Fitting a nanobody to a bulb-type lectin domain

The surface this nanobody covers is a patch of beta strands and adjoining loops on a bulb-type lectin domain-containing protein from Streptomycetaceae. It offers exposed backbone for hydrogen bonding, alongside polar, charged and hydrophobic side chains.

Target sequence: MANADFQPRTLIRRNQAWTSGDGNTLLRLQEDGNFVVYRSGKAAWQAENVYPNGETAAFEMDGDLVVYDSAGRRIWHSDTAGNHGATFSVQDDGNVVIYNSNGRPIWQTNTAG

Starting nanobody: DVQLVESGGGLVNPGGSLRLSCAASGRTSSIIAMGWFRQAPGKEREFVVAIIGTGYKEDAVSLEGRFTISRDNAKNTVYLQINSLRPEDTAVYYCASHTGGVLNFDDLLSLFDYWGQGTLVTVSS

In silico complex, binder last:
């Protein structure tokens, strides 16, 4: 029904997903190690260079969204570190957005449809 | 609170088909996902199929696509279409719903927080 806003720290591992309030937008870390946005069951975005190695994904206290491999190495990030007070939003319209503490978007998947 | 009521169970011949229904009532606007589980005599409850929102579907691979979920958003109702029925499909079939914002596909039984009373499907042998 509404966007889902997540506060740091929130973390998922393989076969878990962050979802929007109506469930139509999923950001899933898959069994195969890929990190994918789905809009109403259709893949709309994937994180570059994560497949097949993603093991965990976390929205960190500094505002960075990060995927780690099995050795704990960062293999992908939104590059939004340095933004304490940021929020991470999975939205009913299909988009996934990080907002800074002033409410301005600083990263997005650009998957609104 | 969410209440779930299943219907459509009964006795069917092997190779036949059956369609189960699950109607949700109560705080239905908070439902993110709905799904079906089953429990055969002497076995643990097992995942069959789920739908997240209106289009994202997850099914148990061992069931080889014989079980199809669909959702009617206007009625907050989900359906389970069961095809090519086999005697081992005999079980009580449960509808379940989830209202949280993080999904765990490895532990689907603990994901769902509201459950129906179940409807019995018997496949003659």
């Amino acid at each position: 029904m509404a966007n889902a806003d997540f506060q740091p720290r929130t973390l998922i591992r393989r076969n878990q997903a962050w979802t929007s309030g109506d469930g139509n937008t999923l950001l899933r870390l898959q069994e195969d190690g890929n990190f994918v946005v789905y809009r109403s069951g259709k893949a709309a975005w994937q994180a570059e260079n994560v497949y097949p190695n993603g093991e965990t994904a976390a929205f960190e206290m500094d505002g960075d969204l990060v995927v780690y491999d099995s050795a704990g190495r960062r293999i992908w990030h939104s590059d939004t570190a340095g933004n304490h007070g940021a929020t991470f939003s999975v939205q009913d319209d299909g988009n996934v957005v990080i907002y800074n503490s002033n409410g301005r978007p600083i990263w997005q998947t650009n998957t609104a449809g | 609170d969410v209440q779930l009521v299943e219907s459509g169970g009964g006795l069917v011949n092997p190779g036949g088909s059956l369609r189960l229904s699950c109607a949700a009532s109560g705080r239905t606007s908070s439902i993110i996902a709905m799904g079906w589980f089953r429990q055969a005599p002497g076995k643990e409850r097992e995942f069959v199929v789920a739908i997240i929102g209106t289009g994202y579907k997850e099914d148990a691979v061992s069931l080889e696509g014989r079980f199809t979920i669909s959702r009617d958003n206007a009625k907050n109702t989900v359906y389970l279409q069961i095809n090519s029925l086999r005697p081992e499909d005999t079980a009580v079939y449960y509808c379940a719903s989830h209202t949280g914002g993080v999904l765990n596909f490895d532990d689907l039984l603990s994901l769902f927080d509201y459950w129906g009373q179940g409807t019995l499907v018997t496949v003659s042998s």

All structures and binding effects here are computed predictions, so experiments might show something different. Residues are numbered sequentially along each chain, without an antibody scheme.

At the start, the binder's CDR3 pairs its backbone with a target strand: Gly101, Leu103 and Phe105 bond to target Thr19, Ala17 and Asn15, respectively. In CDR2, Ile52 and Tyr56 rest on target Leu26, while Tyr56 and Glu58 engage target Arg28. Every mutation is in the binder, and each mutant is made from, and compared with, the best design so far.

What is the expected affinity change for the G53T/Y56K mutant?

Result: A large predicted decrease. In CDR2, Gly53 grazes the target's Asp22 to Asn24 loop, and Tyr56 lies against target Leu26, Tyr38 and Gly41. The mutant has no reliable pose. Threonine may crowd the loop, and lysine may be repelled by target Arg28.

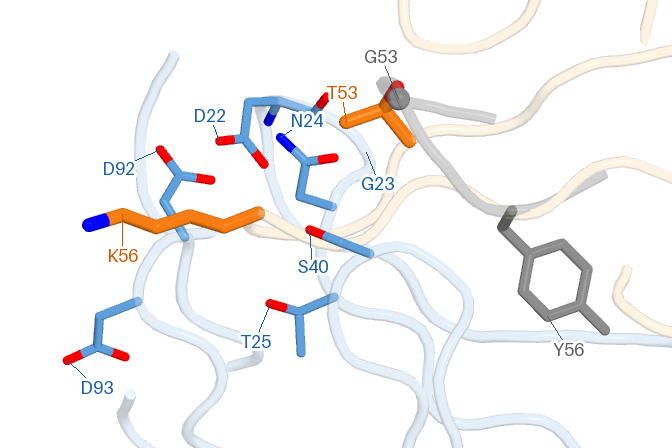
G53T/Y56K laid onto the earlier pose near target Asp22, Gly23, Asn24 and Ser40, with old side chains gray, new ones orange and target residues blue. Each close-up shows one of several predicted models, with close polar atoms joined by dashes; the text counts only contacts that most of the models share.

Is Y56I/G101R a gain, a loss or neutral for binding?

Result: A predicted loss. Binder Arg101 keeps its backbone bond and adds packing against target Ala4, Phe6 and Gly21. Ile56, however, gives up tyrosine's contacts with target Tyr38 and Arg28, and the binder's Ile52 packing and Glu58 salt bridge disappear. The damage in CDR2 probably outweighs anything gained in CDR3.

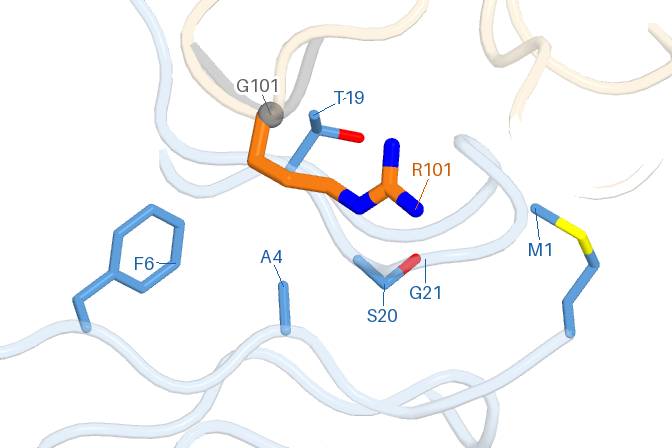
G101R beside target Ala4, Phe6, Thr19 and Gly21.

What's the binding verdict on Y56W/F105I?

Result: Unfavorable, with much weaker binding predicted. Both original rings touch target Arg28, Tyr56 through a hydrogen bond and Phe105 through packing. The mutant cannot be placed with confidence, but enlarging one ring and removing the other may spoil the fit around that arginine.

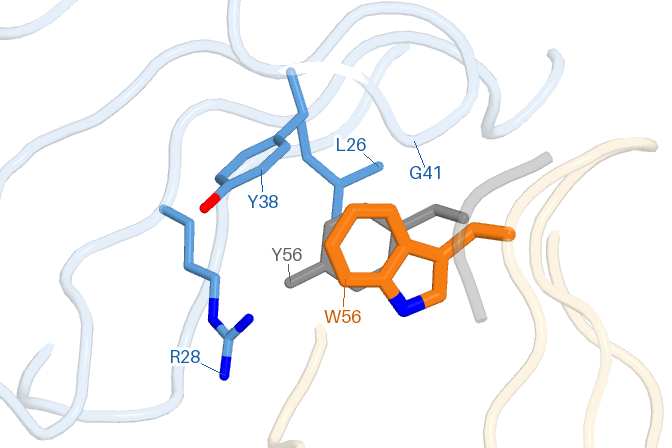
Y56W among target Leu26, Arg28, Tyr38 and Gly41.

Does S29D/I52L affect how the nanobody binds the target?

Result: It seems to, as modelled binding weakens sharply. Ser29 in CDR1 only brushes target Met1, whereas Ile52 sits against target Gly23 and Leu26. No dependable pose emerges, so the effect of leucine's different branching cannot be separated from that of the new charge.

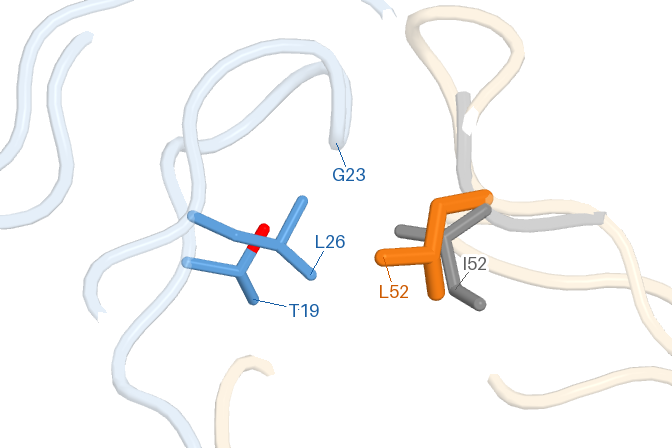
I52L laid onto the earlier pose, with target Thr19, Gly23 and Leu26.

What verdict would you give N104D/L111E?

Result: Favorable; predicted binding goes up. In CDR3, Asn104 simply rests against target Gln16. Aspartate keeps that packing, hydrogen-bonds to Gln16 and forms a salt bridge with target Arg13, while binder Gly101 gains a further bond to target Thr19. Position 111 makes no steady contact before or after, so the new charge pair is a plausible explanation, though it is not tested alone. Both mutations are carried forward.

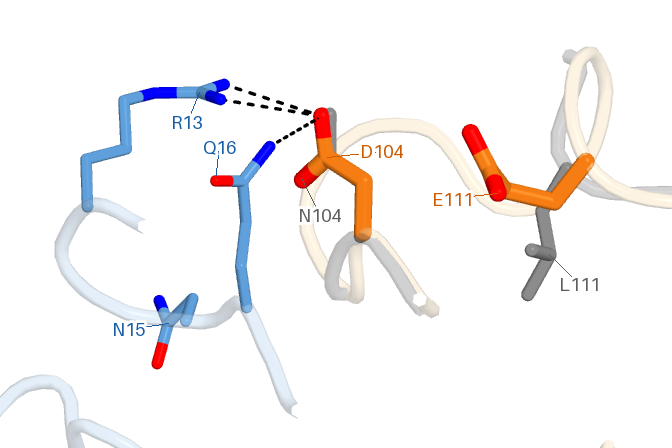
N104D/L111E with target Arg13, Asn15 and Gln16.

How is affinity expected to change with G53R/D106G?

Result: It is predicted to fall steeply. Arginine puts bulk where glycine skims a target loop, and losing Asp106 removes a side chain that hydrogen-bonds to target Asn15. Either could hurt, and the mutant's placement is too uncertain to tell which.

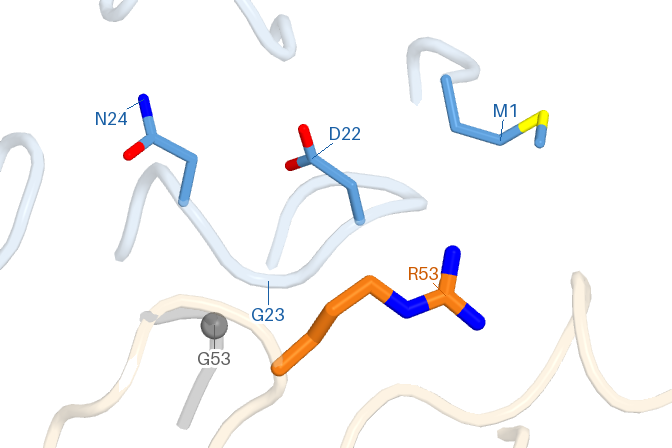
G53R near target Met1, Asp22, Gly23 and Asn24.

Would you label G53Y/L103V a gain, a loss or neutral?

Result: A large predicted loss. Binder Leu103 normally bonds to the backbone of target Ala17 and leans on Thr19, but no convincing complex forms here. Every larger residue tried at binder position 53 accompanies a steep drop, which suggests limited room, although each comes with another mutation.

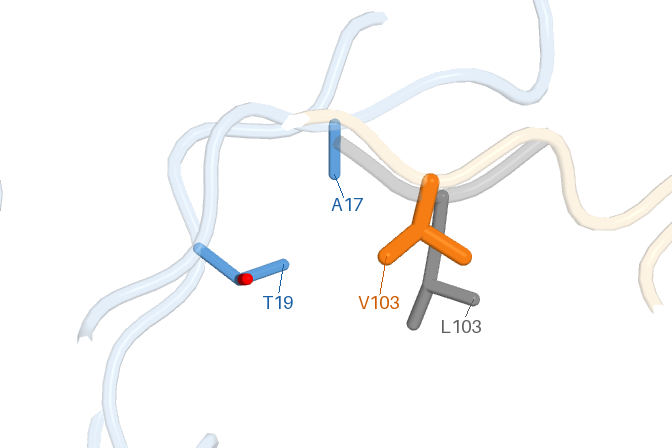
L103V beside target Ala17 and Thr19.

What's the verdict on L103R/F105I for binding?

Result: Unfavorable, with far weaker computed binding. Leu103 and Phe105 both pair with the target strand, their side chains covering target Thr19, Asn15 and Arg28. The new contacts are unresolved; adding a charge and removing a ring may unsettle this stretch of CDR3.

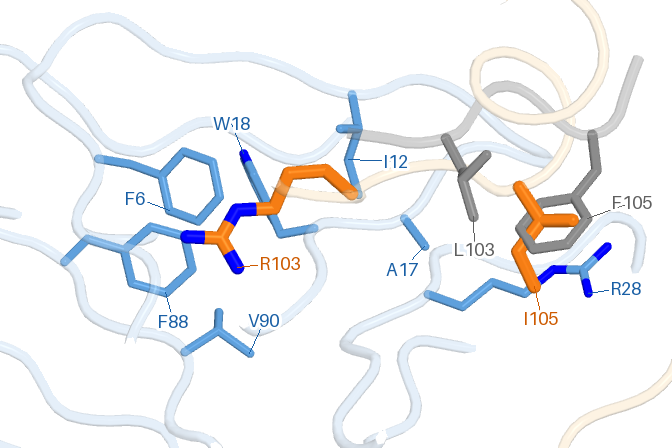
L103R/F105I laid onto the earlier pose, with target Ile12, Ala17, Trp18 and Arg28.

Does Y56M/E58Q make a difference to binding?

Result: Apparently so, since predicted binding weakens greatly. Met56 still touches target Leu26 and Tyr38 but loses Gly41 and the hydrogen bond to Arg28. Neutral Gln58 hardly reaches that arginine, where glutamate forms a salt bridge, and binder Ile52 leaves target Gly23. Hydrophobic packing alone seems a poor substitute for the polar hold on Arg28.

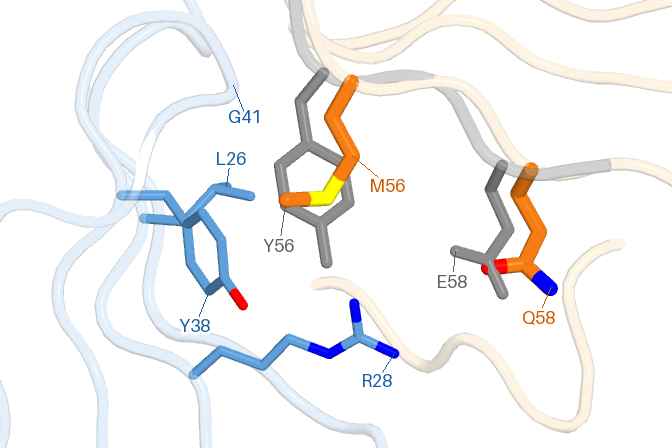
Y56M/E58Q with target Leu26, Arg28, Tyr38 and Gly41.

How would you judge L103D/D104T for binding the target?

Result: Unfavorable; modelled binding goes far down. Threonine cannot reproduce Asp104's salt bridge to target Arg13, and a carboxylate replaces the leucine lying on target Thr19. Moving the charge one place along apparently does not compensate, though there is no trustworthy pose to inspect.

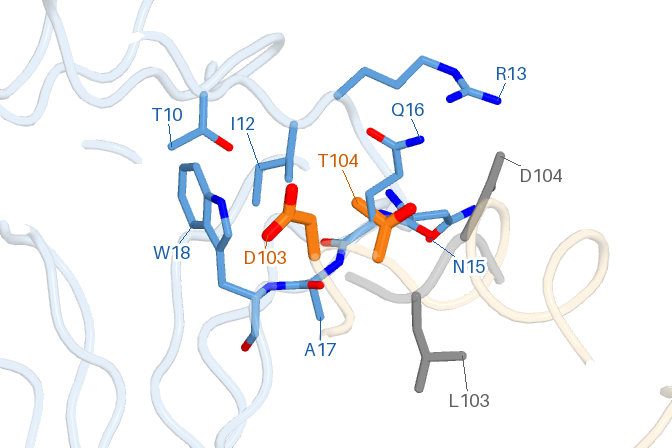
L103D/D104T laid onto the earlier pose, with target Arg13, Asn15, Gln16 and Ala17.

What affinity change would you expect from I52Q/G101V?

Result: A large predicted decrease. Glutamine brings a polar group to Ile52's spot beside target Leu26, while beta-branched valine may hinder the backbone bonding of Gly101 to target Thr19. Both ideas are tentative, because the mutant finds no clear position on the target.

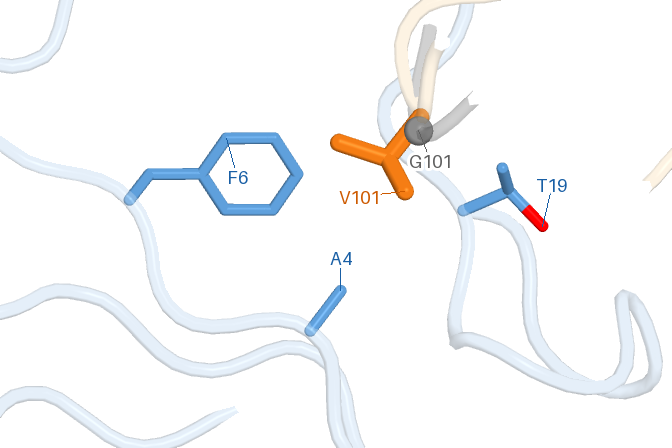
G101V near target Ala4, Phe6 and Thr19.

Gain, loss or neutral: which describes G101S/D104N?

Result: Neutral, with predicted binding about the same. Ser101 keeps the bonds to target Thr19 and adds packing on Phe6. Asn104 gives up the salt bridge to target Arg13 and the hydrogen bond to Gln16, and binder Leu103 slips off Thr19. Gains and losses may cancel, and neither mutation is kept.

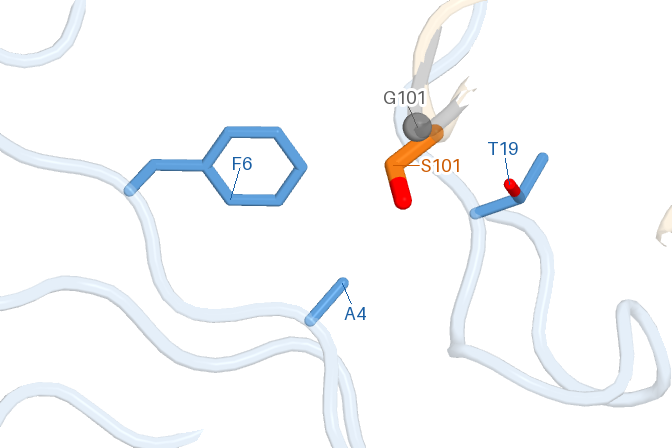
G101S near target Ala4, Phe6 and Thr19.

What's the binding verdict on L103S/D106E?

Result: Unfavorable, with much weaker binding expected. Serine lacks the hydrophobic bulk that Leu103 sets against target Thr19, and glutamate may be too long to copy Asp106's hydrogen bond to target Asn15. The modelled complex is too uncertain to confirm either.

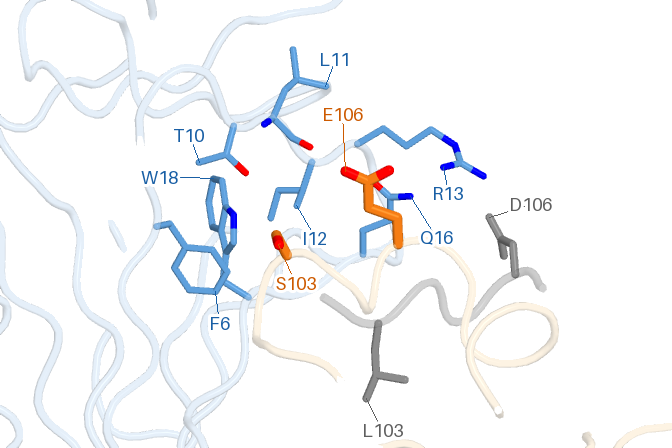
L103S/D106E laid onto the earlier pose, with target Ile12, Arg13, Gln16 and Trp18.

Does T54S/G55A affect binding to the target?

Result: It seems to, as predicted binding improves. In CDR2, Ser54 preserves threonine's hydrogen bonds to target Asn24. Gly55 only skims the target, whereas alanine packs against target Ser40. The added methyl may fill a small gap, though the two effects are not separated. Both mutations join the best design so far.

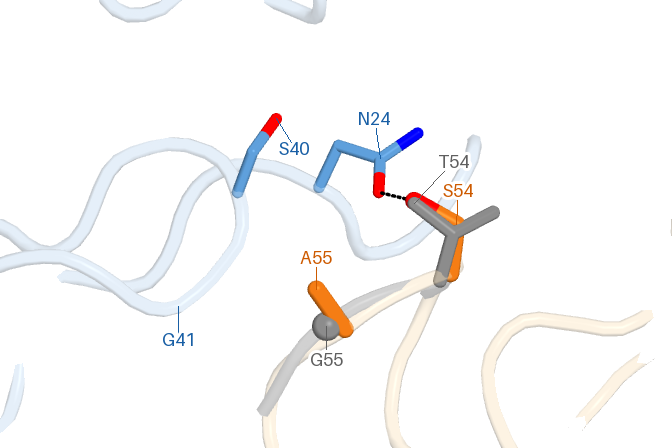
T54S/G55A with target Asn24, Ser40 and Gly41.

What verdict would you give I32S/Y56F?

Result: Unfavorable; computed binding goes down. Position 32 in CDR1 makes only glancing contact either way. Phe56 retains the packing on target Leu26, Tyr38 and Gly41, but has no hydroxyl to bond with Arg28, and binder Glu58 loses its salt bridge too. The hydroxyl may help hold the arginine where the glutamate can reach it.

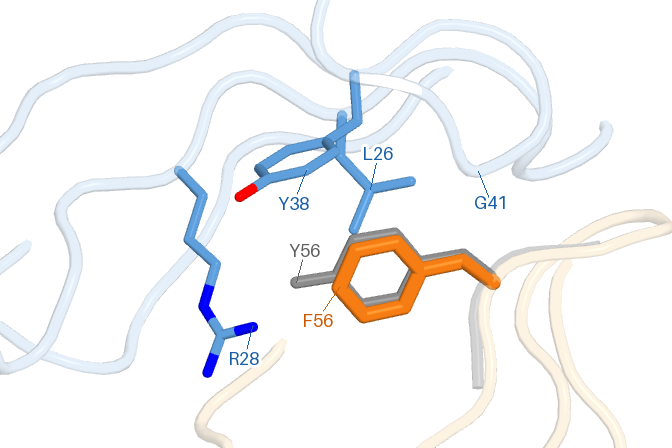
Y56F among target Leu26, Arg28, Tyr38 and Gly41.

What is the expected affinity change for A55G/D106N?

Result: A predicted decrease. Returning to Gly55 removes the packing on target Ser40. In the best design so far, Asp106 forms a salt bridge with target Arg13, despite lying near the like-charged target Glu31. Asparagine keeps the contacts with target Asn15 and bonds to the backbone of Arg14, but forfeits the bridge. Either lost contact could explain the drop.

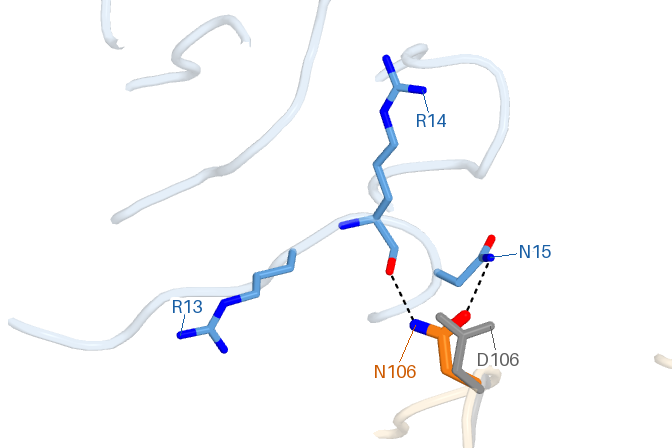
D106N beside target Arg13, Arg14 and Asn15.

Should Y56W/D106L be labelled a gain, a loss or neutral?

Result: A large predicted loss. Trp56 covers the same patch as tyrosine but makes no hydrogen bond to target Arg28, and the binder also loses Glu58's salt bridge and Ile52's contact with target Leu26. Leu106 touches target Asn15 without aspartate's hydrogen bond or salt bridge. Losing polar contacts in both loops probably accounts for the size of the fall.

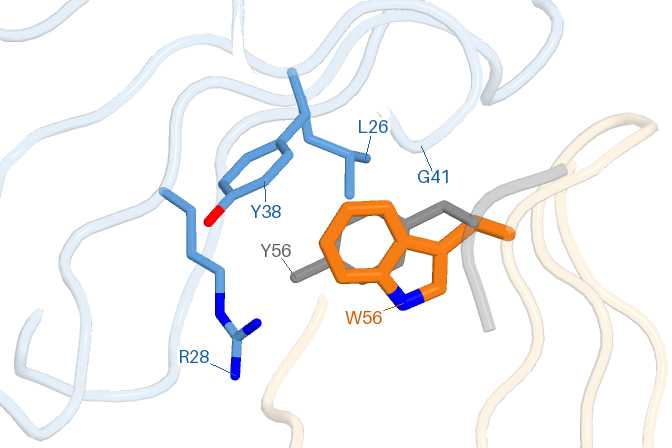
Y56W with target Leu26, Arg28, Tyr38 and Gly41.

What's the verdict on I52V/L103F?

Result: Unfavorable, with weaker binding predicted. Val52 still meets target Gly23 and Leu26. Phe103 keeps the backbone bond to target Ala17 but no longer rests on Thr19, perhaps because a rigid ring fits there less well. Binder Val102 and Phe105 gain packing on target Ile12 and Leu26, respectively, so the contacts only partly explain the outcome.

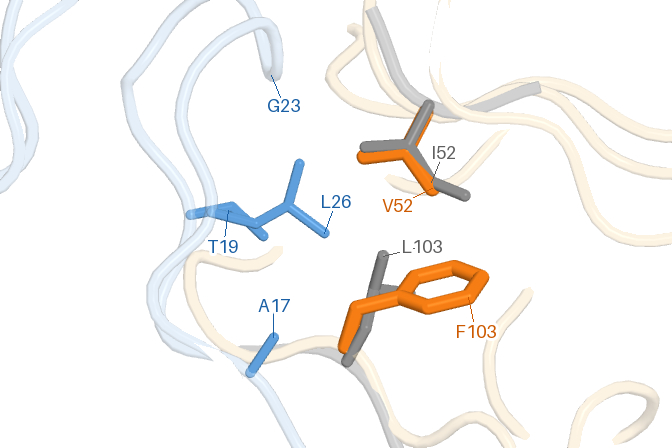
I52V/L103F with target Ala17, Thr19, Gly23 and Leu26.

Does I32S/G101K change how the nanobody binds?

Result: It appears to, with stronger binding predicted. Lys101 keeps the backbone bonds to target Thr19, lies along target Ala4 and Phe6, and hydrogen-bonds to the backbone of Asp5. A flexible hydrocarbon chain with a polar tip seems well suited to that surface. Binder Phe105 gains contact with target Leu26 as Ile52 loses it. Ser32 remains at the fringe of the interface, though a contribution cannot be excluded. Both mutations are kept.

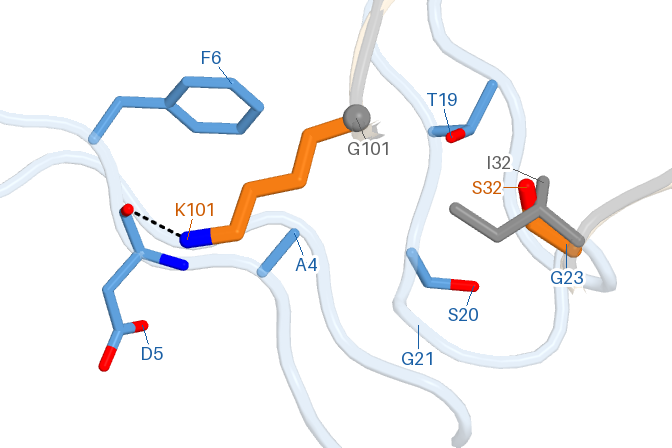
I32S/G101K with target Ala4, Asp5, Phe6, Thr19 and Gly21.

The best design overall carries I32S/T54S/G55A/G101K/N104D/L111E. It has a confidently modelled interface and is predicted to bind far better than the starting nanobody.

Final sequence: DVQLVESGGGLVNPGGSLRLSCAASGRTSSISAMGWFRQAPGKEREFVVAIIGSAYKEDAVSLEGRFTISRDNAKNTVYLQINSLRPEDTAVYYCASHTGKVLDFDDLLSEFDYWGQGTLVTVSS

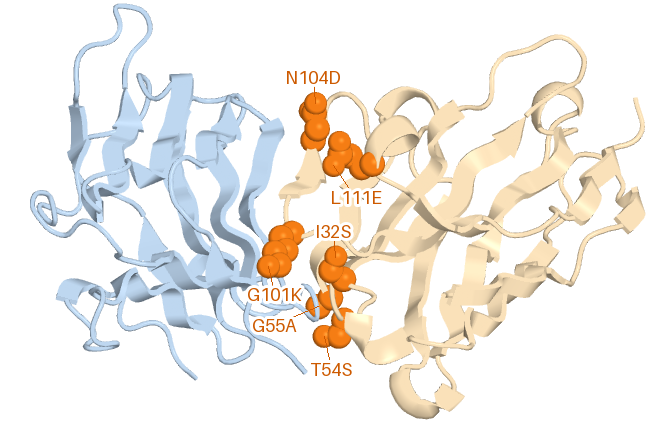
The whole final complex, with the target pale blue, the binder pale orange and side chains that differ from the start as orange spheres.

For this target, the predictions favor a CDR3 whose backbone at positions 101, 103 and 105 pairs with the target strand from Asn15 to Thr19. They favor leucine at 103 and phenylalanine at 105 for packing, and aspartates at 104 and 106 near target Arg13, Asn15 and Gln16. Binder position 101 has room to reach toward target Ala4 and Phe6, with lysine the choice in the best design.

In CDR2, they favor Tyr56, whose ring covers target Leu26 and Tyr38 while its hydroxyl joins binder Glu58 in holding target Arg28. Around it, the preferred binder residues are isoleucine at 52, glycine at 53, a small hydroxyl-bearing side chain at 54 for target Asn24, and alanine at 55, although its packing on target Ser40 is not evident in the final complex.

Because the mutations come in pairs, these preferences remain inferences. Taken together, the predictions argue against adding bulk at binder position 53, replacing Leu103 or Phe105, and trading the polar contacts with target Arg28 for hydrophobic packing alone.